Interviewer: The starting design is an antibody Fv against a DUF211 domain-containing protein from Thermoproteota.

The target sequence, possibly a single domain of that protein, is: MGILRAVLDVLIPIKGIGIDELSLVLERVRGVEGVNITVKEIDVETESILIVIEGRDIDLKEVERELLNYGGVIHSIDQVISGKKIVEIPEFLYEL

The starting design is: VH: QVQLQESGPGLVKPSETLSLTCTVSGFSDKVVMWHWVRQAPGKGLEWLGVIFNDGDTLYNTPFTSRLTISVDTSKNQFSLKLSSVTAADTAVYYCARQDIGGNYHWGQGTLVTVSS VL: EIVLTQSPDFQSVTPKEKVTITCRASQSVYKSLHWYQQKPDQSPKLLIKHGSELESGIPSRFSGSGSGTDFTLTINSLEAEDAATYYCQQIQLGRLTFGQGTKLEIK

In silico complex, binder last:
Amino acid sequence: MGILRAVLDVLIPIKGIGIDELSLVLERVRGVEGVNITVKEIDVETESILIVIEGRDIDLKEVERELLNYGGVIHSIDQVISGKKIVEIPEFLYEL
Amino acid sequence: QVQLQESGPGLVKPSETLSLTCTVSGFSDKVVMWHWVRQAPGKGLEWLGVIFNDGDTLYNTPFTSRLTISVDTSKNQFSLKLSSVTAADTAVYYCARQDIGGNYHWGQGTLVTVSS
Amino acid sequence: EIVLTQSPDFQSVTPKEKVTITCRASQSVYKSLHWYQQKPDQSPKLLIKHGSELESGIPSRFSGSGSGTDFTLTINSLEAEDAATYYCQQIQLGRLTFGQGTKLEIK
Repeated sequence: MGILRAVLDVLIPIKGIGIDELSLVLERVRGVEGVNITVKEIDVETESILIVIEGRDIDLKEVERELLNYGGVIHSIDQVISGKKIVEIPEFLYEL
Repeated sequence: QVQLQESGPGLVKPSETLSLTCTVSGFSDKVVMWHWVRQAPGKGLEWLGVIFNDGDTLYNTPFTSRLTISVDTSKNQFSLKLSSVTAADTAVYYCARQDIGGNYHWGQGTLVTVSS
Repeated sequence: EIVLTQSPDFQSVTPKEKVTITCRASQSVYKSLHWYQQKPDQSPKLLIKHGSELESGIPSRFSGSGSGTDFTLTINSLEAEDAATYYCQQIQLGRLTFGQGTKLEIK
């Protein structure tokens, strides 16, 4: 019950915490069981990262608070899955 | 550029409630949370609790039954109430504001003495 | 419950010497460890955030290093004005703890 997956588009300073340590920071958040961080693009002073968080009853408020502590700002929430199991989008709908 | 100012009575009688406010002035940016910290004379810094920008609170374990932290956004103030005080609560009380990126801004501190 | 232990508790130092203060956390705080300077009758002043990031306006003789459980604050050429008490501070999930402090005095 609660949030099982969230996909976050995040802007974070280039200088500071690396995505390896950031993934471990987010892993400690209540409800988080797995974290994937992928760098999408790098600008002069910031980078855009895609954060996929999976778990059970994920506390997104705490996720955001940890990101803000390191200067990370959630630009958008691209996916949220809630309930008792992950419901994936059928492949034929990706093209809509 | 952010300035914080603690205010409240400097003397509180035992068993009464210690009540302080922190008024924030100057340029305000992306505030994440507000903390209260105290320092007994000659001692180290002791965290009391925090209020987040969404209104949630966390209190240090020894204070959970006595401490209330609140915010009044219309007055740019956040407040501390500590009930049932004793001489052990004599300290300089600081408010601190935590901004995005881990930047902390501290008030000047106000001494509160608990005495008959 | 994260405990921060500083070493030493007190040090008497000569100007121009290099000074090293350590902070050990009882469990990993990743990079969420900050250093403060506090002079008598003043509020704490942030020197270093996230283990190694020097705050704006802080002299470059101050530096920080470490991640996880072991952190170091270094003053590379001590000046008389650096006589103060130094604290490390961590934050995890909104909860702060402070080290017990390290007092530096000038010989």

How does it sit?

Designer: Mostly against the target's helices. Every structure here is predicted, and each change in binding reflects how a model rates that variant's interface, with nothing measured. Numbering is sequential along each chain; binder residues carry VH or VL, and the rest are the target's.

VH D54 and VH D56 form salt bridges with K61 and R65, while CDR-H3 makes backbone hydrogen bonds to L68 and N69. VL Y30 lies across L24, V25 and R28, VL K31 pairs with E21, and VL H50 rests against Y70.

Interviewer: That is our reference until a swap improves on it. What comes of G to A at VH position 102, in CDR-H3?

Designer: Computed binding goes up, and this becomes the reference. Glycine makes a backbone hydrogen bond with N69, whereas alanine only grazes that residue here, so the contacts don't explain the gain. Alanine's more restricted backbone may help steady the loop.

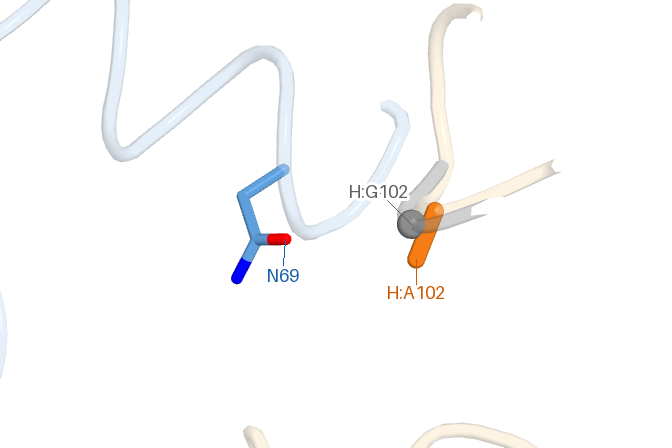
G to A at VH position 102 beside target N69, with the old side chain gray, the new one orange and target residues blue. Only one of the repeated predictions is pictured each time, with dashes for its possible hydrogen bonds; some don't hold up in repeat predictions, and the text doesn't count them.

Interviewer: And D to S at VH position 56, in CDR-H2?

Designer: Computed binding holds level, so aspartate stays. Serine gives up salt bridges with K61 and R65 and just brushes R65. VH D54 pairs with the same two residues, which may make a second negative charge dispensable.

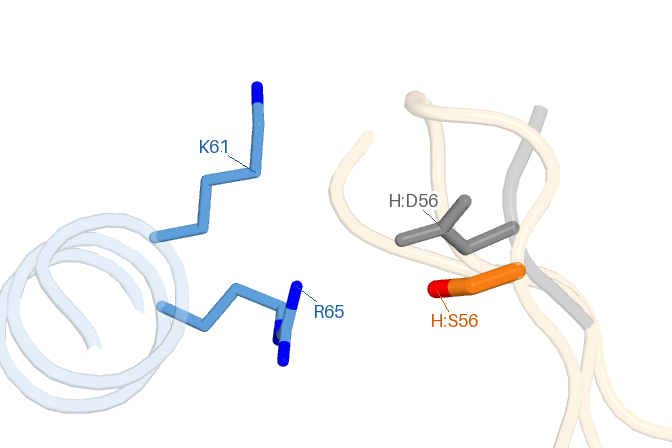
D to S at VH position 56, with target K61 and R65.

Interviewer: What about Y to I at VL position 30, in CDR-L1?

Designer: This swap sends computed binding up and is carried forward. Isoleucine keeps tyrosine's packing against L24, V25 and R28 and adds E21. Two hydrogen bonds disappear elsewhere, from VL S32 to N69 and from the VL L93 backbone to E66. A wholly nonpolar side chain of this shape may fit the helix well enough to outweigh them.

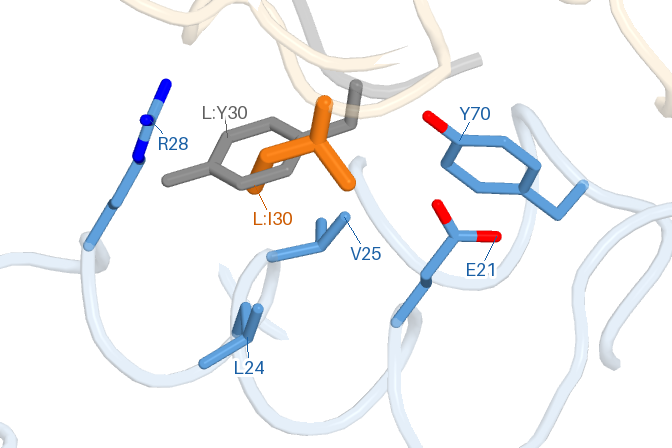
Y to I at VL position 30, with target E21, L24, V25 and R28.

Interviewer: How does A to K at VH position 102 fare?

Designer: Computed binding goes down sharply. In the current reference, alanine does make the backbone hydrogen bond with N69, and lysine replaces it with packing. The VH D54 salt bridge to K61 and the VL S67 hydrogen bond to E21 also go, suggesting that the long, charged side chain shifts the whole interface.

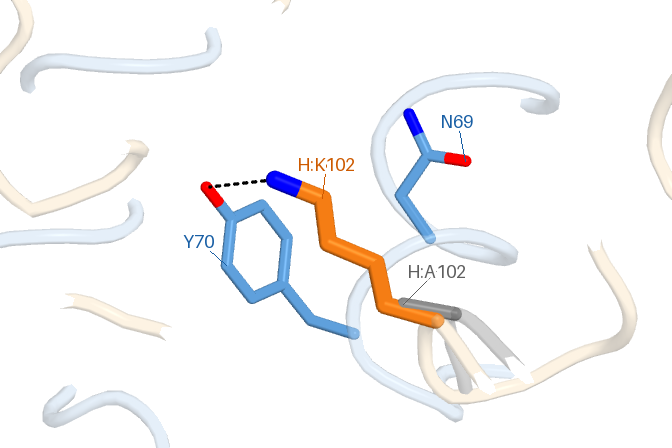
A to K at VH position 102, with target N69 and Y70.

Interviewer: The next round has I to F at VL position 30. What happens?

Designer: There is little change in computed binding, and isoleucine remains. Phenylalanine covers L24, V25 and R28, but neither it nor VL K31 packs against E21. The hydrogen bonds from VL S32 and VL L93 return, perhaps in compensation. An aromatic ring is evidently tolerated here.

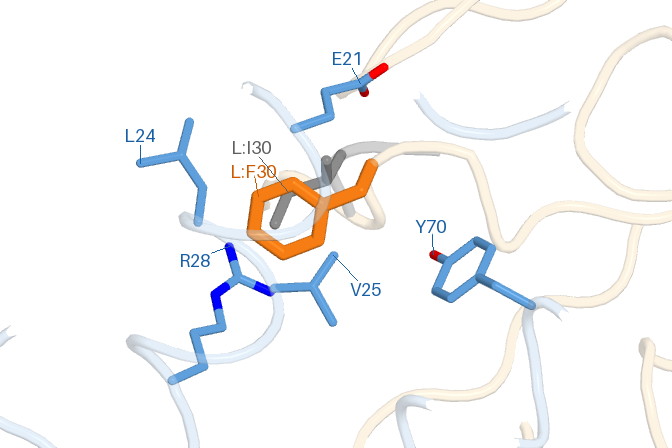
I to F at VL position 30, with target E21, L24, V25 and R28.

Interviewer: And I to V at VH position 100, in CDR-H3?

Designer: Computed binding is about the same, so the reference stands. Valine, one carbon smaller, keeps L68 but no longer reaches G71. VH V32 gains packing against R65, while VH D56 loses its salt bridge to K61. Covering the hydrophobic L68 may be this position's main job.

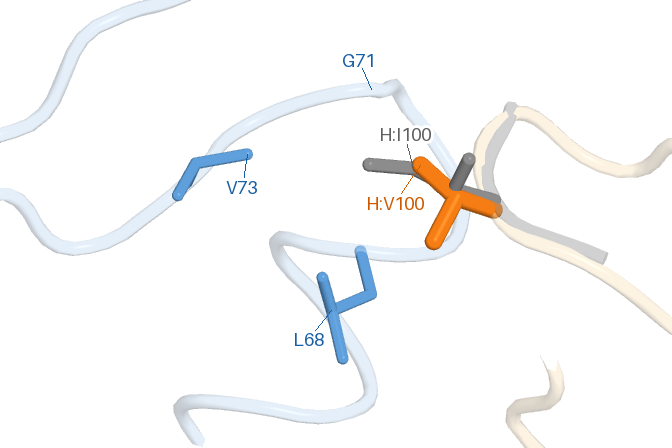
I to V at VH position 100, with target L68, G71 and V73.

Interviewer: What does F to L at VH position 52, in CDR-H2, do?

Designer: It leaves computed binding roughly unchanged and isn't kept. Both side chains lie against R65, so nonpolar bulk seems sufficient without a ring. The VL S67 hydrogen bond to E21 drops out at no evident cost.

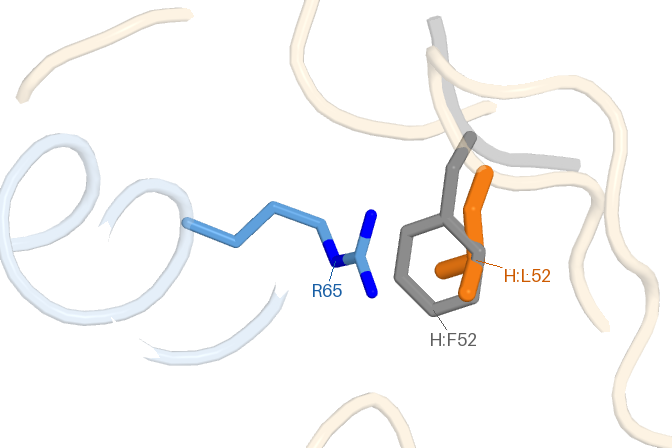
F to L at VH position 52, with target R65.

Interviewer: How about G to P at VH position 101, in CDR-H3?

Designer: Computed binding goes down a long way. Glycine hydrogen-bonds to L68, backbone to backbone, while proline only skims L68 through G71. VH A102 loses its bond to N69 and VL S67 its bond to E21, though VL L93 regains its bond to E66. Proline has no amide hydrogen and constrains the backbone, either of which could spoil the loop's pairing with the target.

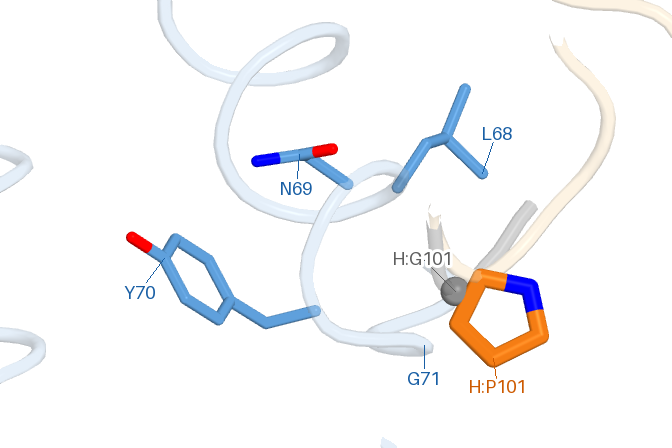
G to P at VH position 101, with target L68, N69, Y70 and G71.

Interviewer: What follows from I to K at VL position 30?

Designer: A large fall in computed binding. The variant can't be placed on the target with confidence, so there are no new contacts to compare. Plausibly, a positive charge is unwelcome where isoleucine covers the hydrophobic L24 and V25, beside the positive R28.

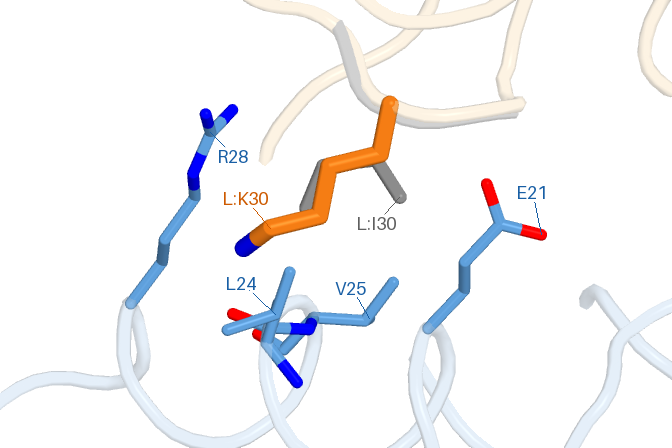
I to K at VL position 30, laid onto the reference's pose, with target E21, L24, V25 and R28.

Interviewer: And S to N at VL position 32, also in CDR-L1?

Designer: That takes computed binding down. Serine sits lightly against Y70, and the longer asparagine hydrogen-bonds to N69. VL L93 recovers its bond to E66, while VL Q92 loses one to R28. These contacts don't clearly account for the drop, and they show that a new hydrogen bond need not help.

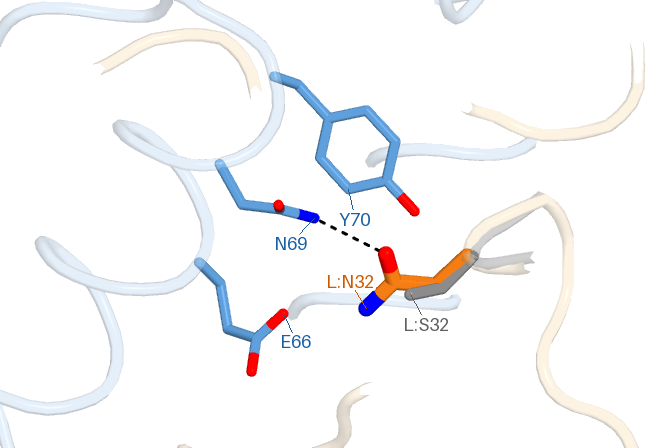
S to N at VL position 32, with target E66, N69 and Y70.

Interviewer: This round brings K to F at VH position 30, in CDR-H1. What is the result?

Designer: Computed binding hardly moves, and lysine stays. It has only a glancing contact with V73, whereas phenylalanine settles against L68, and VH V32 picks up R65. Since VH V32 and VH I100 already meet L68, more hydrophobic cover may add little.

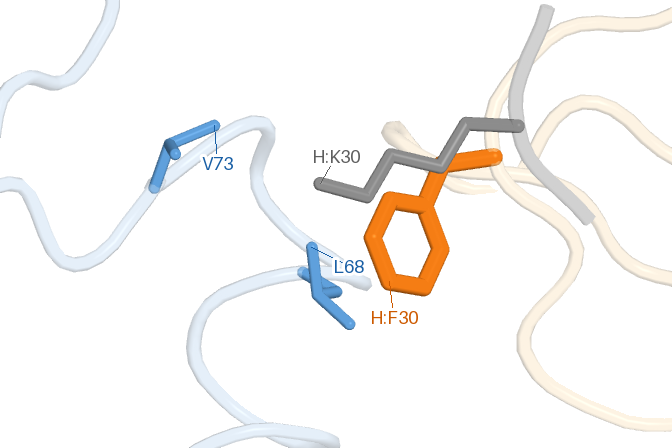
K to F at VH position 30, with target L68 and V73.

Interviewer: What about K to H at VL position 31, in CDR-L1?

Designer: Computed binding goes down. Lysine stretches along I17 and E21; histidine packs against E21 and hydrogen-bonds to it, but misses I17. VL S67 loses its bond to E21, while VL L93 regains its bond to E66. Lysine's reach and positive charge probably suit this acidic spot better than a shorter, mostly neutral ring.

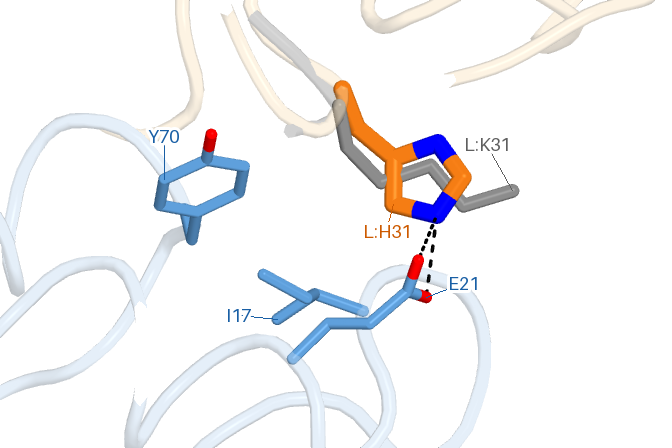
K to H at VL position 31, with target I17, E21 and Y70.

Interviewer: And E to D at VL position 53, in CDR-L2?

Designer: With computed binding essentially flat, the reference is unchanged. Glutamate grazes the target loop at G16 and I17, and aspartate rests against K15. The charge is preserved, and side-chain length seems unimportant at this edge.

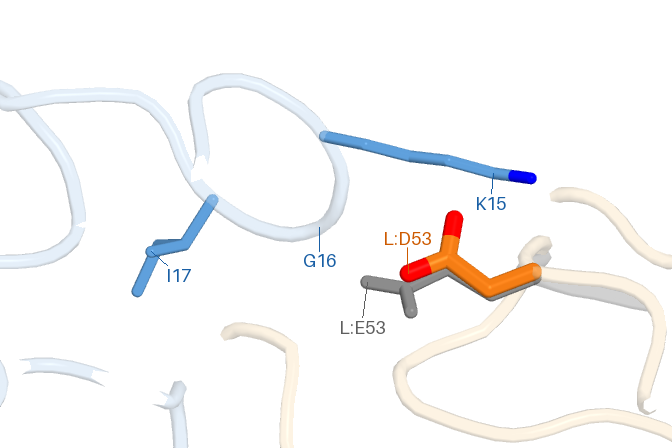
E to D at VL position 53, with target K15, G16 and I17.

Interviewer: How does G to Y at VH position 101 turn out?

Designer: Computed binding goes down steeply. Tyrosine finds no stable contact, the loop's backbone bonds to L68 and N69 vanish, and VH I100 leaves G71. The VL L93 bond to E66 returns without making up the loss. Taken with proline, this suggests that the loop needs glycine's small size or flexibility.

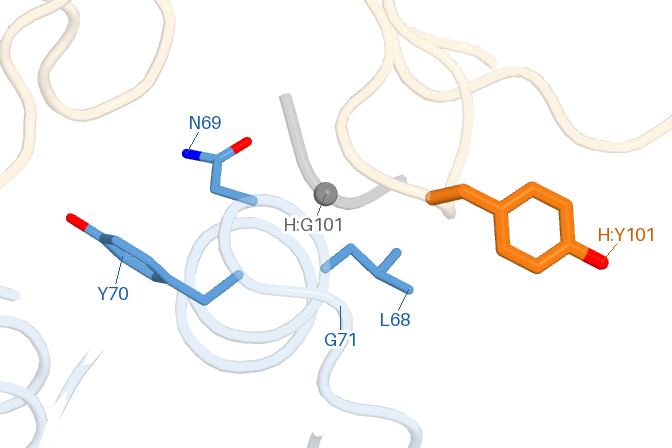
G to Y at VH position 101, with target L68, N69, Y70 and G71.

Interviewer: What comes of I to D at VL position 91, in CDR-L3?

Designer: Computed binding goes up, and aspartate joins the reference. Isoleucine has no lasting contact with the target, while aspartate hydrogen-bonds to N69, whose amide is a natural donor for a carboxylate. VL K31 now packs against Y70 and VL S32 hydrogen-bonds to it, although VL Q92 loses its bond to R28. The gain may come from closer seating around N69 and Y70.

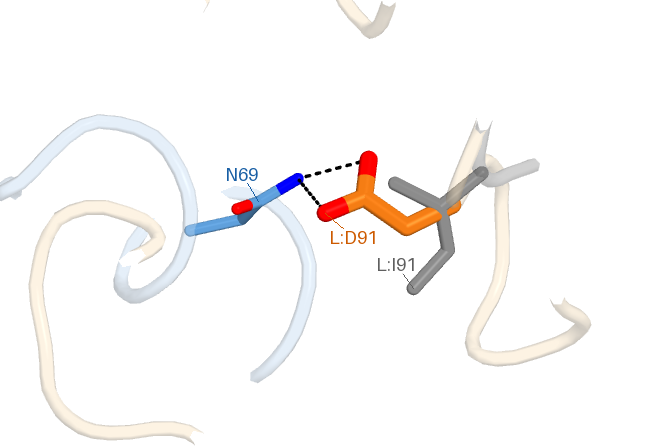
I to D at VL position 91, with target N69.

Interviewer: And I to L at VL position 30?

Designer: It drives computed binding far down. Leucine still meets L24, V25 and R28 but misses E21; VL K31 loses I17, and VH D54 gains packing against K61. Missing E21 can't be the whole reason, since phenylalanine does so harmlessly, albeit in an earlier reference. Leucine's different branching may fit poorly, but the contacts don't explain so large a drop.

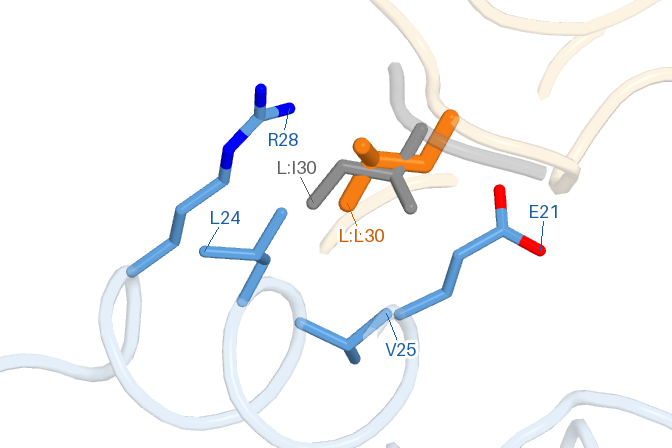
I to L at VL position 30, with target E21, L24, V25 and R28.

Interviewer: What does Q to S at VL position 92, in CDR-L3, do?

Designer: Computed binding stays about where it is, so glutamine is retained. It only brushes R28 and E66, and serine brushes E66 alone, so there seems little to lose. A new backbone hydrogen bond from VL K31 to Y70 and packing of VL L93 against E62 bring no clear benefit.

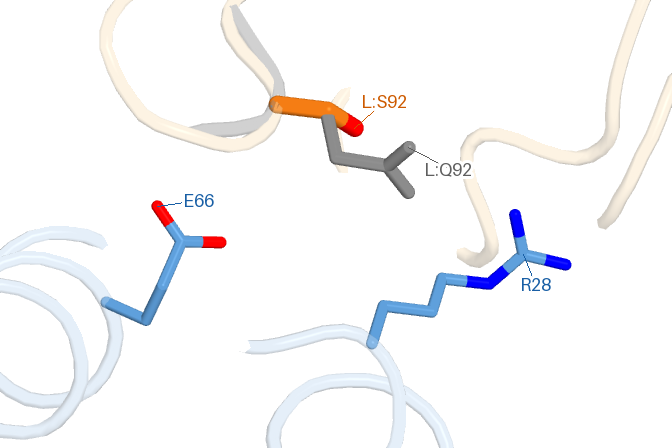
Q to S at VL position 92, with target R28 and E66.

Interviewer: Which design ranks best overall?

Designer: The one combining G to A at VH position 102, Y to I at VL position 30 and I to D at VL position 91. Its computed binding is far above the start's, and its interface is predicted with confidence.

Its sequence is: VH: QVQLQESGPGLVKPSETLSLTCTVSGFSDKVVMWHWVRQAPGKGLEWLGVIFNDGDTLYNTPFTSRLTISVDTSKNQFSLKLSSVTAADTAVYYCARQDIGANYHWGQGTLVTVSS VL: EIVLTQSPDFQSVTPKEKVTITCRASQSVIKSLHWYQQKPDQSPKLLIKHGSELESGIPSRFSGSGSGTDFTLTINSLEAEDAATYYCQQDQLGRLTFGQGTKLEIK

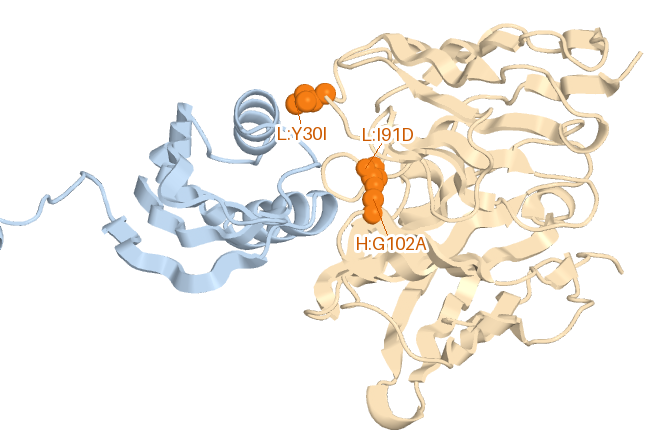
The whole final complex, with the target pale blue, the binder pale orange and the side chains that differ from the start as orange spheres.

Interviewer: So what does this target want from a binder?

Designer: The predictions favor a CDR-H3 that pairs its backbone with L68 and N69, using glycine at VH position 101 and alanine at VH position 102. Around N69 and Y70 they favor short polar side chains, VL D91 and VL S32. On the helix bearing E21 through R28, they favor isoleucine at VL position 30, with phenylalanine comparable, next to the long, positive VL K31.

There is more latitude at VH positions 52 and 100, where somewhat smaller hydrophobic residues serve against R65 and L68. VH D56 can give up its charge with VH D54 in place, and VH position 30 and VL positions 53 and 92 tolerate their swaps.

The predictions argue against proline or tyrosine at VH position 101, lysine at VH position 102, histidine at VL position 31 and asparagine at VL position 32. At VL position 30 they disfavor both lysine and leucine, so that site appears to need a particular shape as well as a nonpolar side chain.